Engineer: The site on ubiquitin-conjugating enzyme E2 W mixes aromatic and sulfur-bearing side chains with histidines and aspartates. A nanobody has to cover the greasy parts without stranding polar groups away from water. Residues are numbered sequentially along each chain, with no antibody scheme.

The target is: MCHLFQQGEKFELEFNFGPNYPLESPQVIFVGNNVPIHPHIYSNGHICLDVLYNHWSPVQTVASICLSLQSMLSSCTKKEPPPDNATYVKTARANPKHTAWAFHDDTV

The starting nanobody is: QVQLVESGGGLVQPGGSLRLSCVASGFDVIFAAMNWFRQAPGKEREFVAGVYSLGGGTYYADSVKGRFTVSRDDAKNTVYLQMNSLKPEDTGVYYCKRPLPSEAGSLWGQGTQVTVSS

Co-folded model of the target and the binder:
Amino acid sequence: MCHLFQQGEKFELEFNFGPNYPLESPQVIFVGNNVPIHPHIYSNGHICLDVLYNHWSPVQTVASICLSLQSMLSSCTKKEPPPDNATYVKTARANPKHTAWAFHDDTV
Amino acid sequence: QVQLVESGGGLVQPGGSLRLSCVASGFDVIFAAMNWFRQAPGKEREFVAGVYSLGGGTYYADSVKGRFTVSRDDAKNTVYLQMNSLKPEDTGVYYCKRPLPSEAGSLWGQGTQVTVSS
Repeated sequence: MCHLFQQGEKFELEFNFGPNYPLESPQVIFVGNNVPIHPHIYSNGHICLDVLYNHWSPVQTVASICLSLQSMLSSCTKKEPPPDNATYVKTARANPKHTAWAFHDDTV
Repeated sequence: QVQLVESGGGLVQPGGSLRLSCVASGFDVIFAAMNWFRQAPGKEREFVAGVYSLGGGTYYADSVKGRFTVSRDDAKNTVYLQMNSLKPEDTGVYYCKRPLPSEAGSLWGQGTQVTVSS
């Protein structure tokens, strides 16, 4: 469990580790009734950040992930959800690792 | 509000170089994977190059490896495509893209024309 802060608000971050951690990434989501409003954070708590998914590296730690997410929250100049938030949340699976994140698309 | 704007295209001779810029607004490129695509007349858009978030590395289509370099300047919220040893087949409109799970929600710039011609 990790707590992150933005403009005096506190947010809860949950890590769920599988048997193949650290070779595979943990599930990392914002939980509770107070999910940040941010262009990289969906309202269901899922996080659009490639290092958590397709670009995971075993050198990442809970501390490094929390630092990156805290930096992401602190750098936000405009509080708004991702452009596809409504569509994403409507059909998203519970585990964001199952989302087809299109961080690299060579099939146009 | 959220947009991508490409610039730096132009006319160049074969073997020449160009540097394209993609300036992002409404989100921070350091936390996004960013892609470059191009489209020649009468053809489909094709992937050119990309960069992962947080300094996670770069990746390229086979046709541009060794000639093109993608980079970012996070302080300027800008992604660059350095194109060297340009060939006539590199001609097309170059687009910057922030991919999202919903393609309809993915961000595309309006593109910048690159023409490689004697």

Analyst: All structures and binding outcomes here are computed estimates, and none has been measured. The starting design has no reliable predicted pose.

Engineer: The first candidate puts isoleucine in place of the binder's Asp28, in CDR1, and valine in place of Tyr52, in CDR2. Does that weaken or strengthen the grip?

Analyst: It greatly strengthens the predicted grip, and this becomes the running best. Ile28 rests against the target's Ser75 and makes a backbone hydrogen bond to its His40, while Val52 lies against its His55. Shedding a charge and trimming a bulky ring may both ease the approach, but neither edit can be credited alone.

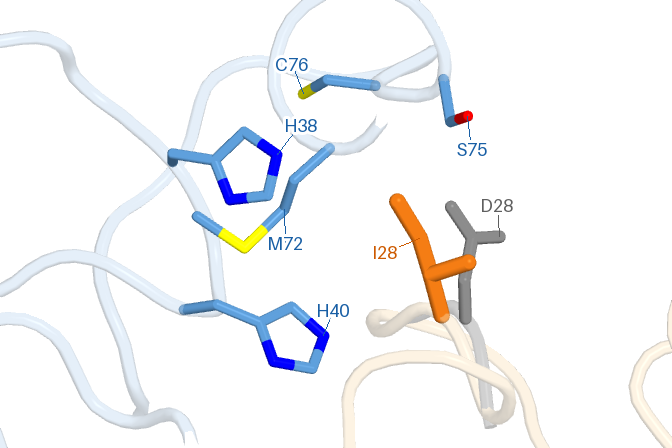
Isoleucine in place of Asp28 near the target's His40, Met72 and Ser75, with the old side chain gray, the new one orange and target residues blue. Throughout, dashed lines are the polar contacts of just the one model drawn; a bond that most other predictions lack is treated as absent in the text.

Engineer: Does glycine in place of Asn35, in CDR1, make the binder stick better?

Analyst: No, predicted binding is much worse, with no dependable pose. Asn35 only grazes the target's His104, so contacts explain little. Glycine may loosen the binder's own structure.

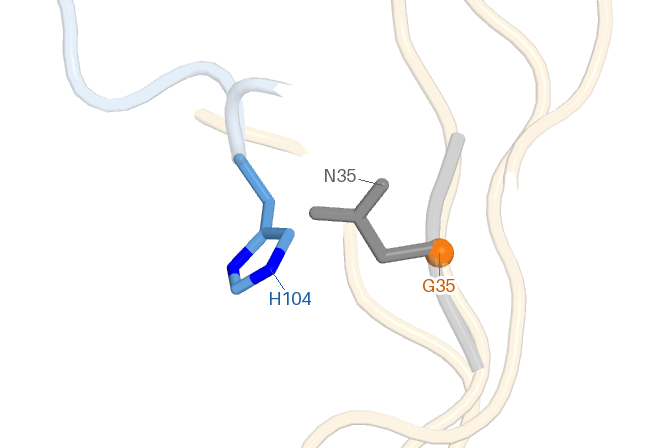
Glycine in place of Asn35, laid onto the earlier pose near the target's His104.

Engineer: Take glycine in place of Pro99 with arginine in place of Pro101, both in CDR3. Does binding drop?

Analyst: Yes, it drops sharply in the prediction, and the pose becomes uncertain. Pro99 lies against the target's Ala102 and Phe103, and Pro101 against its Tyr42, Tyr88, Thr99 and Trp101. Removing the prolines could slacken the loop, and arginine may bring charge into a greasy spot, but the effects cannot be separated.

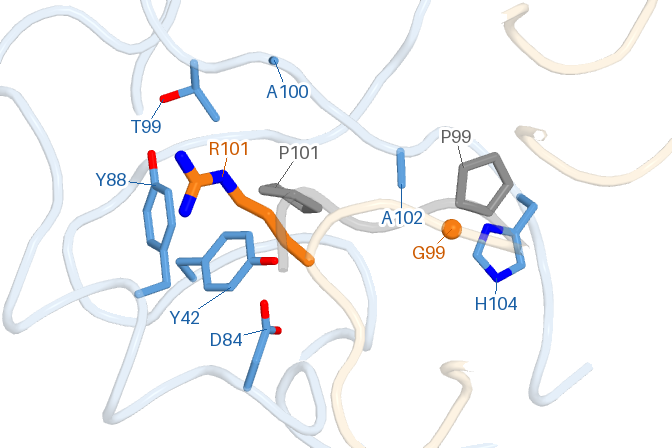
Arginine in place of Pro101 and glycine in place of Pro99, near the target's Tyr42, Tyr88 and Ala102.

Engineer: How would you class aspartate in place of Ala33, in CDR1?

Analyst: As strongly affinity-reducing in the model, which finds no convincing pose. Ala33 sits against the target's Asp50 and Phe103. A carboxylate there would probably repel Asp50 and lose water beside the ring.

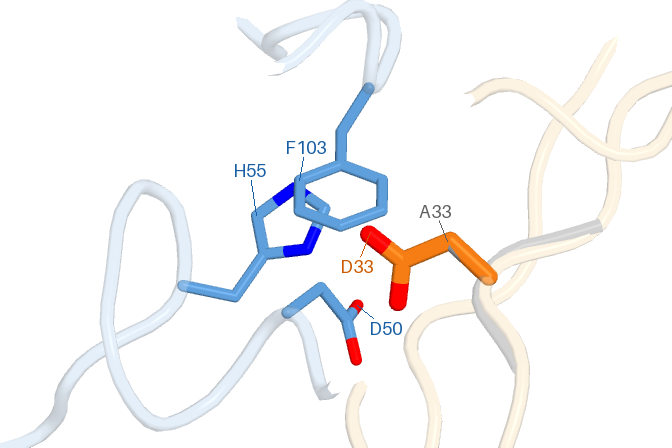
Aspartate in place of Ala33, laid onto the earlier pose near the target's Asp50 and Phe103.

Engineer: Does isoleucine in place of Gly26, in CDR1, loosen or tighten the hold?

Analyst: It is predicted to loosen it greatly, leaving no settled pose. Gly26 just brushes the target's Pro39 and Glu80, which hardly accounts for that. The loop may need a backbone bend that isoleucine resists.

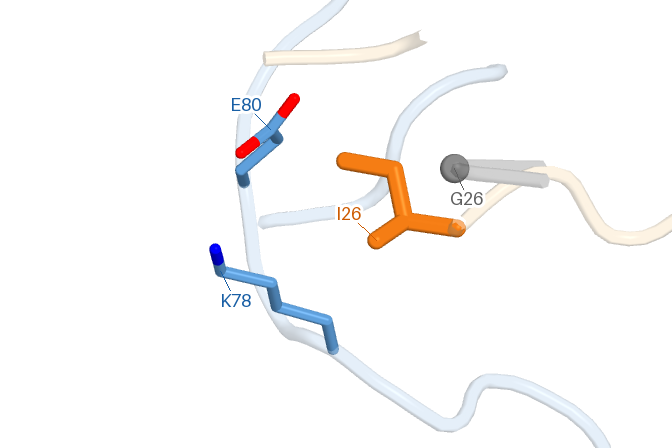
Isoleucine in place of Gly26 near the target's Lys78 and Glu80.

Engineer: With methionine in place of Pro101, does the binder stick better?

Analyst: Yes, predicted binding improves, and this is the new running best. Met101 keeps proline's contacts with the target's Tyr42, Tyr88 and Trp101, gives up Thr99, and reaches Cys48, Tyr53 and Phe103. It also makes a backbone hydrogen bond to Tyr42. A flexible, nonpolar chain plausibly fills this aromatic pocket better.

Nearby, the binder's Leu100 meets the target's Cys48, and its Ser102 hydrogen-bonds to the target's Asp84. The gain comes despite the binder's Phe27, Ile28 and Phe31 losing contacts with the target's His40.

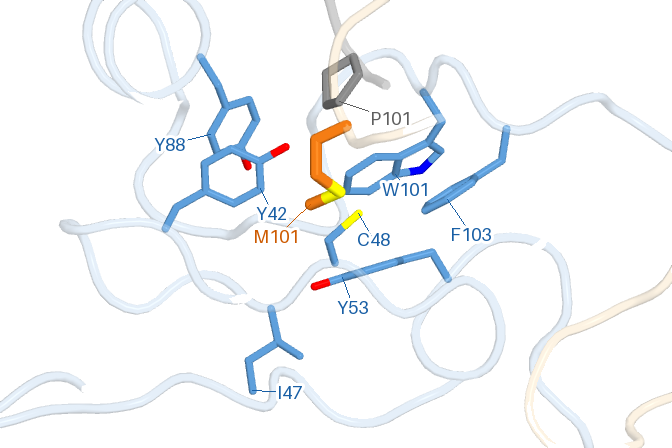
Methionine in place of Pro101 among the target's Tyr42, Cys48, Tyr53, Tyr88, Trp101 and Phe103.

Engineer: Judge leucine in place of Lys97 together with aspartate in place of Leu100, both in CDR3. Does binding fall?

Analyst: Yes, computed binding falls steeply, and no credible pose remains. Lys97 only skims the target's Ala102, whereas Leu100 nestles against its Cys48, Pro83 and Asp84. That makes the aspartate the likelier cause, though this pair alone cannot show it.

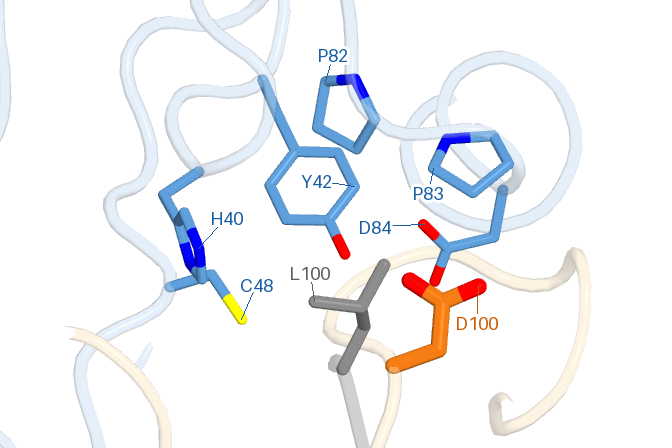
Aspartate in place of Leu100, laid onto the earlier pose near the target's Cys48, Pro83 and Asp84.

Engineer: Where does aspartate in place of Leu100 belong on its own?

Analyst: It is predicted to be strongly affinity-reducing, again without a reliable pose, so this edit is enough to do the damage. It probably sacrifices nonpolar contact with the target's Cys48 and Pro83 while setting a negative charge beside Asp84.

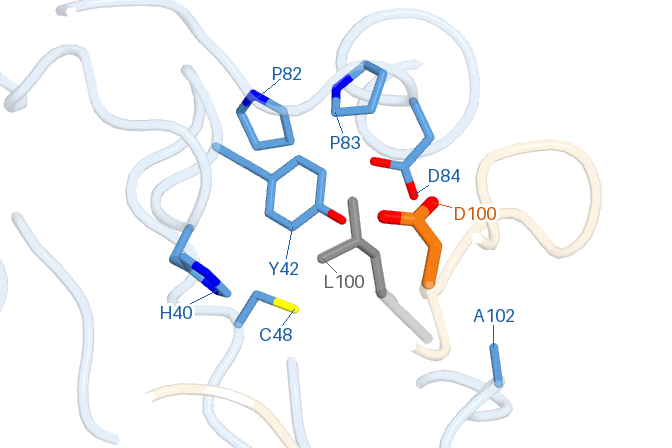
Aspartate alone in place of Leu100, laid onto the earlier pose near the target's Cys48, Pro83 and Asp84.

Engineer: Is the grip weaker or stronger with tryptophan in place of Ser53, in CDR2?

Analyst: Far weaker, by prediction, and the pose is in doubt. Ser53 hydrogen-bonds to the target's Asp50 through both backbone and side chain. Tryptophan removes the hydroxyl and is probably too large to fit there.

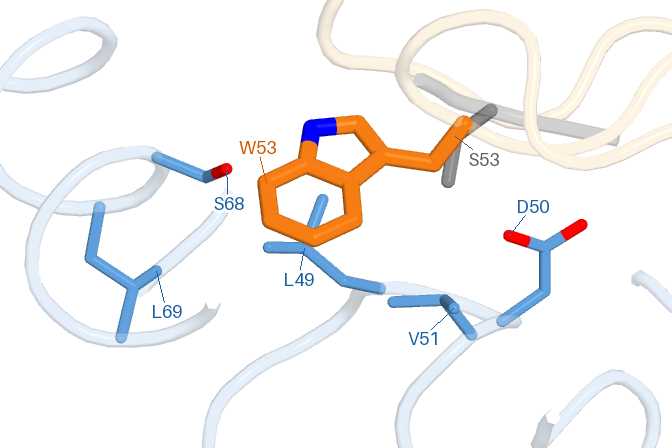
Tryptophan in place of Ser53 near the target's Leu49, Asp50 and Val51.

Engineer: Does asparagine in place of Leu100 help the binder stick?

Analyst: No, modelled binding is much worse, with no trustworthy pose. Asparagine is neutral, so repulsion from the target's Asp84 cannot be the whole story at this position. Both polar replacements suggest that leucine's greasy bulk against Cys48 and Pro83 matters.

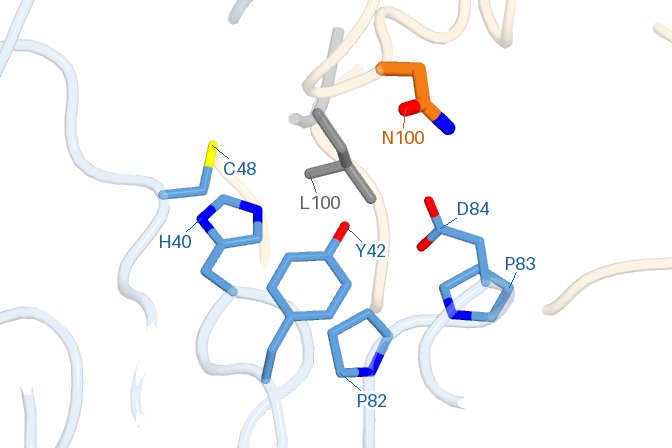
Asparagine in place of Leu100 near the target's Cys48, Pro83 and Asp84.

Engineer: Consider isoleucine in place of Phe31, in CDR1, with serine in place of Lys97. Does binding decline?

Analyst: Yes, the predicted decline is large, and the pose is unresolved. Phe31 covers the target's helical Ser71, Met72 and Ser75, which a shorter, branched chain may not manage. Lys97 makes only glancing contact with the target's Ala102, but neither edit is tested alone, so the cause stays open.

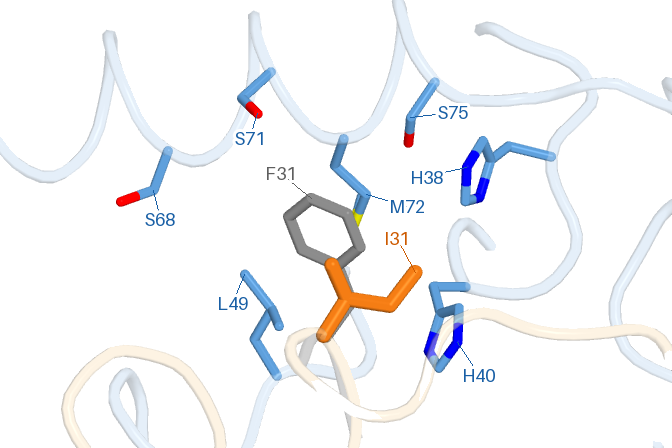
Isoleucine in place of Phe31, laid onto the earlier pose near the target's Ser71, Met72 and Ser75.

Engineer: Is phenylalanine in place of Met101 affinity-enhancing, reducing or neutral?

Analyst: Affinity-reducing in the prediction, so methionine stays. Phe101 keeps the backbone bond to the target's Tyr42 and the same pocket neighbours, and adds Ile47. The contacts therefore do not explain the loss. Perhaps a rigid ring fits less comfortably than a chain that can bend.

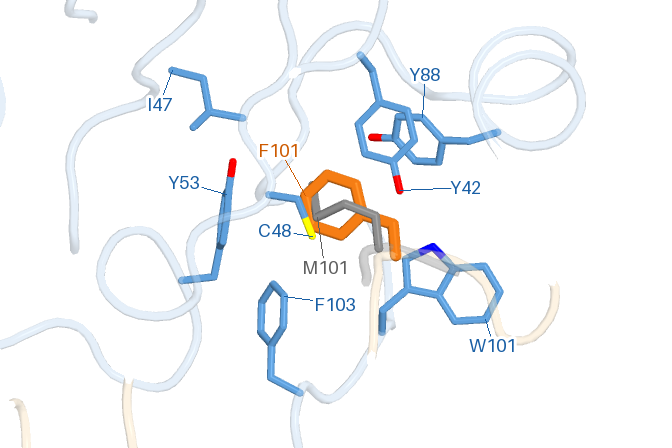
Phenylalanine in place of Met101 among the target's Tyr42, Ile47, Tyr53, Tyr88 and Trp101.

Engineer: Does lysine in place of Arg98, in CDR3, weaken or strengthen the grip?

Analyst: Neither, the predicted grip is essentially unchanged, and the running best keeps arginine. Arg98 grazes the target's Pro83, while Lys98 leans on its His40. The binder's Phe31 regains a backbone bond to His40, and its Ser102 settles against the target's Asp84 and Tyr88. However, its Phe47 and Tyr59 leave the target's His104, and its Leu100 leaves Cys48. These shifts may cancel.

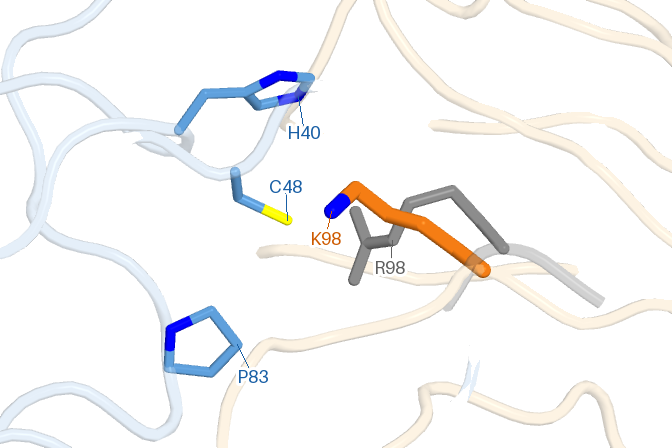
Lysine in place of Arg98 near the target's His40, Cys48 and Pro83.

Engineer: Does lysine in place of Tyr59, in CDR2, make it stick better?

Analyst: Yes, computed binding improves, making this the running best. Tyr59 lies against the target's His55, His104 and Asp106, and Lys59 keeps only Asp106. A positive charge plausibly suits that acidic loop. The binder's Phe27, Ile28 and Phe31 also recover their contacts with the target's His40, although its Phe47 parts from His104 and its Leu100 from Cys48. The benefit may not be purely local.

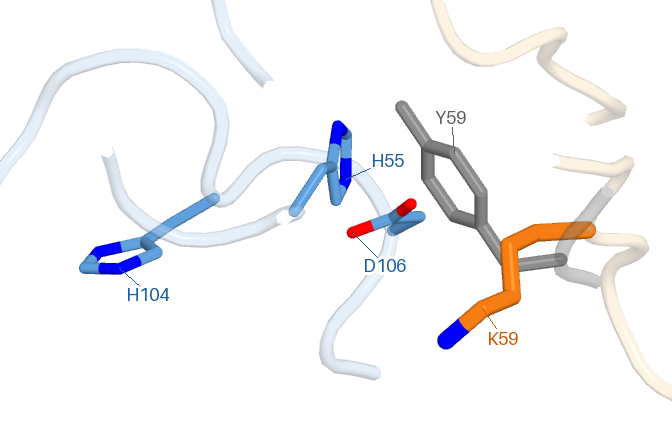
Lysine in place of Tyr59 near the target's His55, His104 and Asp106.

Engineer: Judge arginine in place of Ile30, in CDR1. Does binding drop?

Analyst: No, it climbs in the prediction, and the edit joins the running best. Neither side chain touches the target consistently, so direct contacts offer no explanation. Elsewhere, the binder's framework Phe37 now meets the target's Thr107 and Val108. Arginine may suit an exposed position better, but any link to that contact is uncertain.

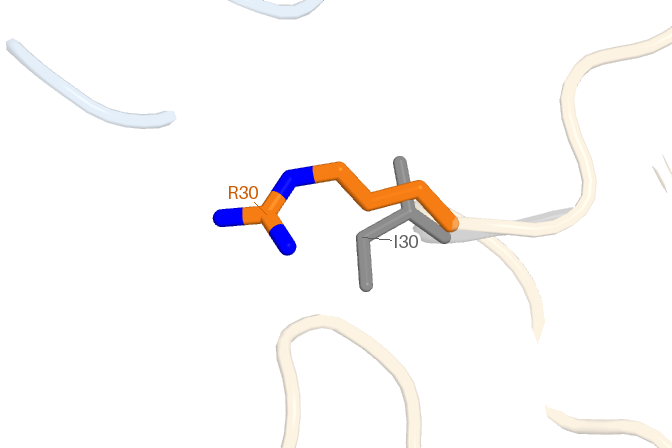
Arginine in place of Ile30, with no target residue close enough to be drawn.

Engineer: How do you categorise isoleucine in place of Arg98?

Analyst: As strongly affinity-reducing in the model. In the current running best, Arg98 hydrogen-bonds to the target's His40 and the backbone of its Pro39. Ile98 makes no lasting contact, and the pose shifts. The binder's Phe31 loses its packing on the target's His40, Phe37 leaves Thr107, and Leu54 leaves Leu49. Since lysine is tolerated in an earlier design, the position seems to want a long, positive side chain.

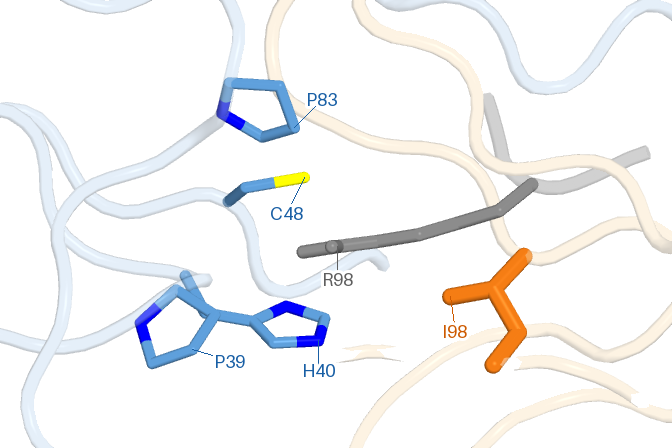
Isoleucine in place of Arg98 near the target's Pro39, His40 and Pro83.

Engineer: Which design comes out best overall?

Analyst: The one carrying Ile28, Arg30, Val52, Lys59 and Met101. It is predicted to bind far better than the start, with a confidently modelled interface.

Its sequence is: QVQLVESGGGLVQPGGSLRLSCVASGFIVRFAAMNWFRQAPGKEREFVAGVVSLGGGTKYADSVKGRFTVSRDDAKNTVYLQMNSLKPEDTGVYYCKRPLMSEAGSLWGQGTQVTVSS

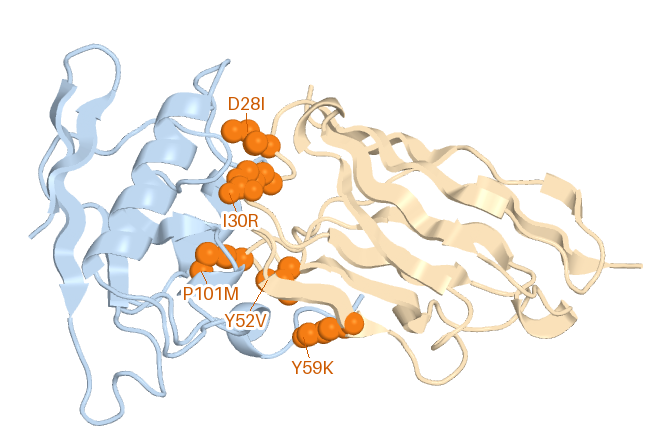
The final complex, with the target pale blue, the binder pale orange and side chains that differ from the start as orange spheres.

Engineer: What does this target want from a binder?

Analyst: In CDR3, the predictions favor flexible, nonpolar Met101 among the target's Tyr42, Cys48, Tyr53, Tyr88 and Pro96. Beside it they favor greasy Leu100 against the target's Pro83, Ser102 bonding to its Asp84, and a long, basic residue at 98 near its His40.

In CDR1, the binder's Phe27, Ile28 and Phe31 gather around the target's His40 and neighbouring helix, though their separate contributions are untested. Small Ala33 and hydrogen-bonding Ser53 suit the target's Asp50. In the final model, the binder's Val52 and Lys59 meet the target's His55, and Lys59 forms a salt bridge with its Asp105. Framework aromatics cover the target's tail, and Arg30 is favored without a steady contact.

The predictions argue against an acid at binder position 33, short polar residues at 100, a bulky ring at 53, phenylalanine at 101 and isoleucine at 98. They also favor keeping Gly26 and Asn35, which may support the binder's shape while scarcely touching the target.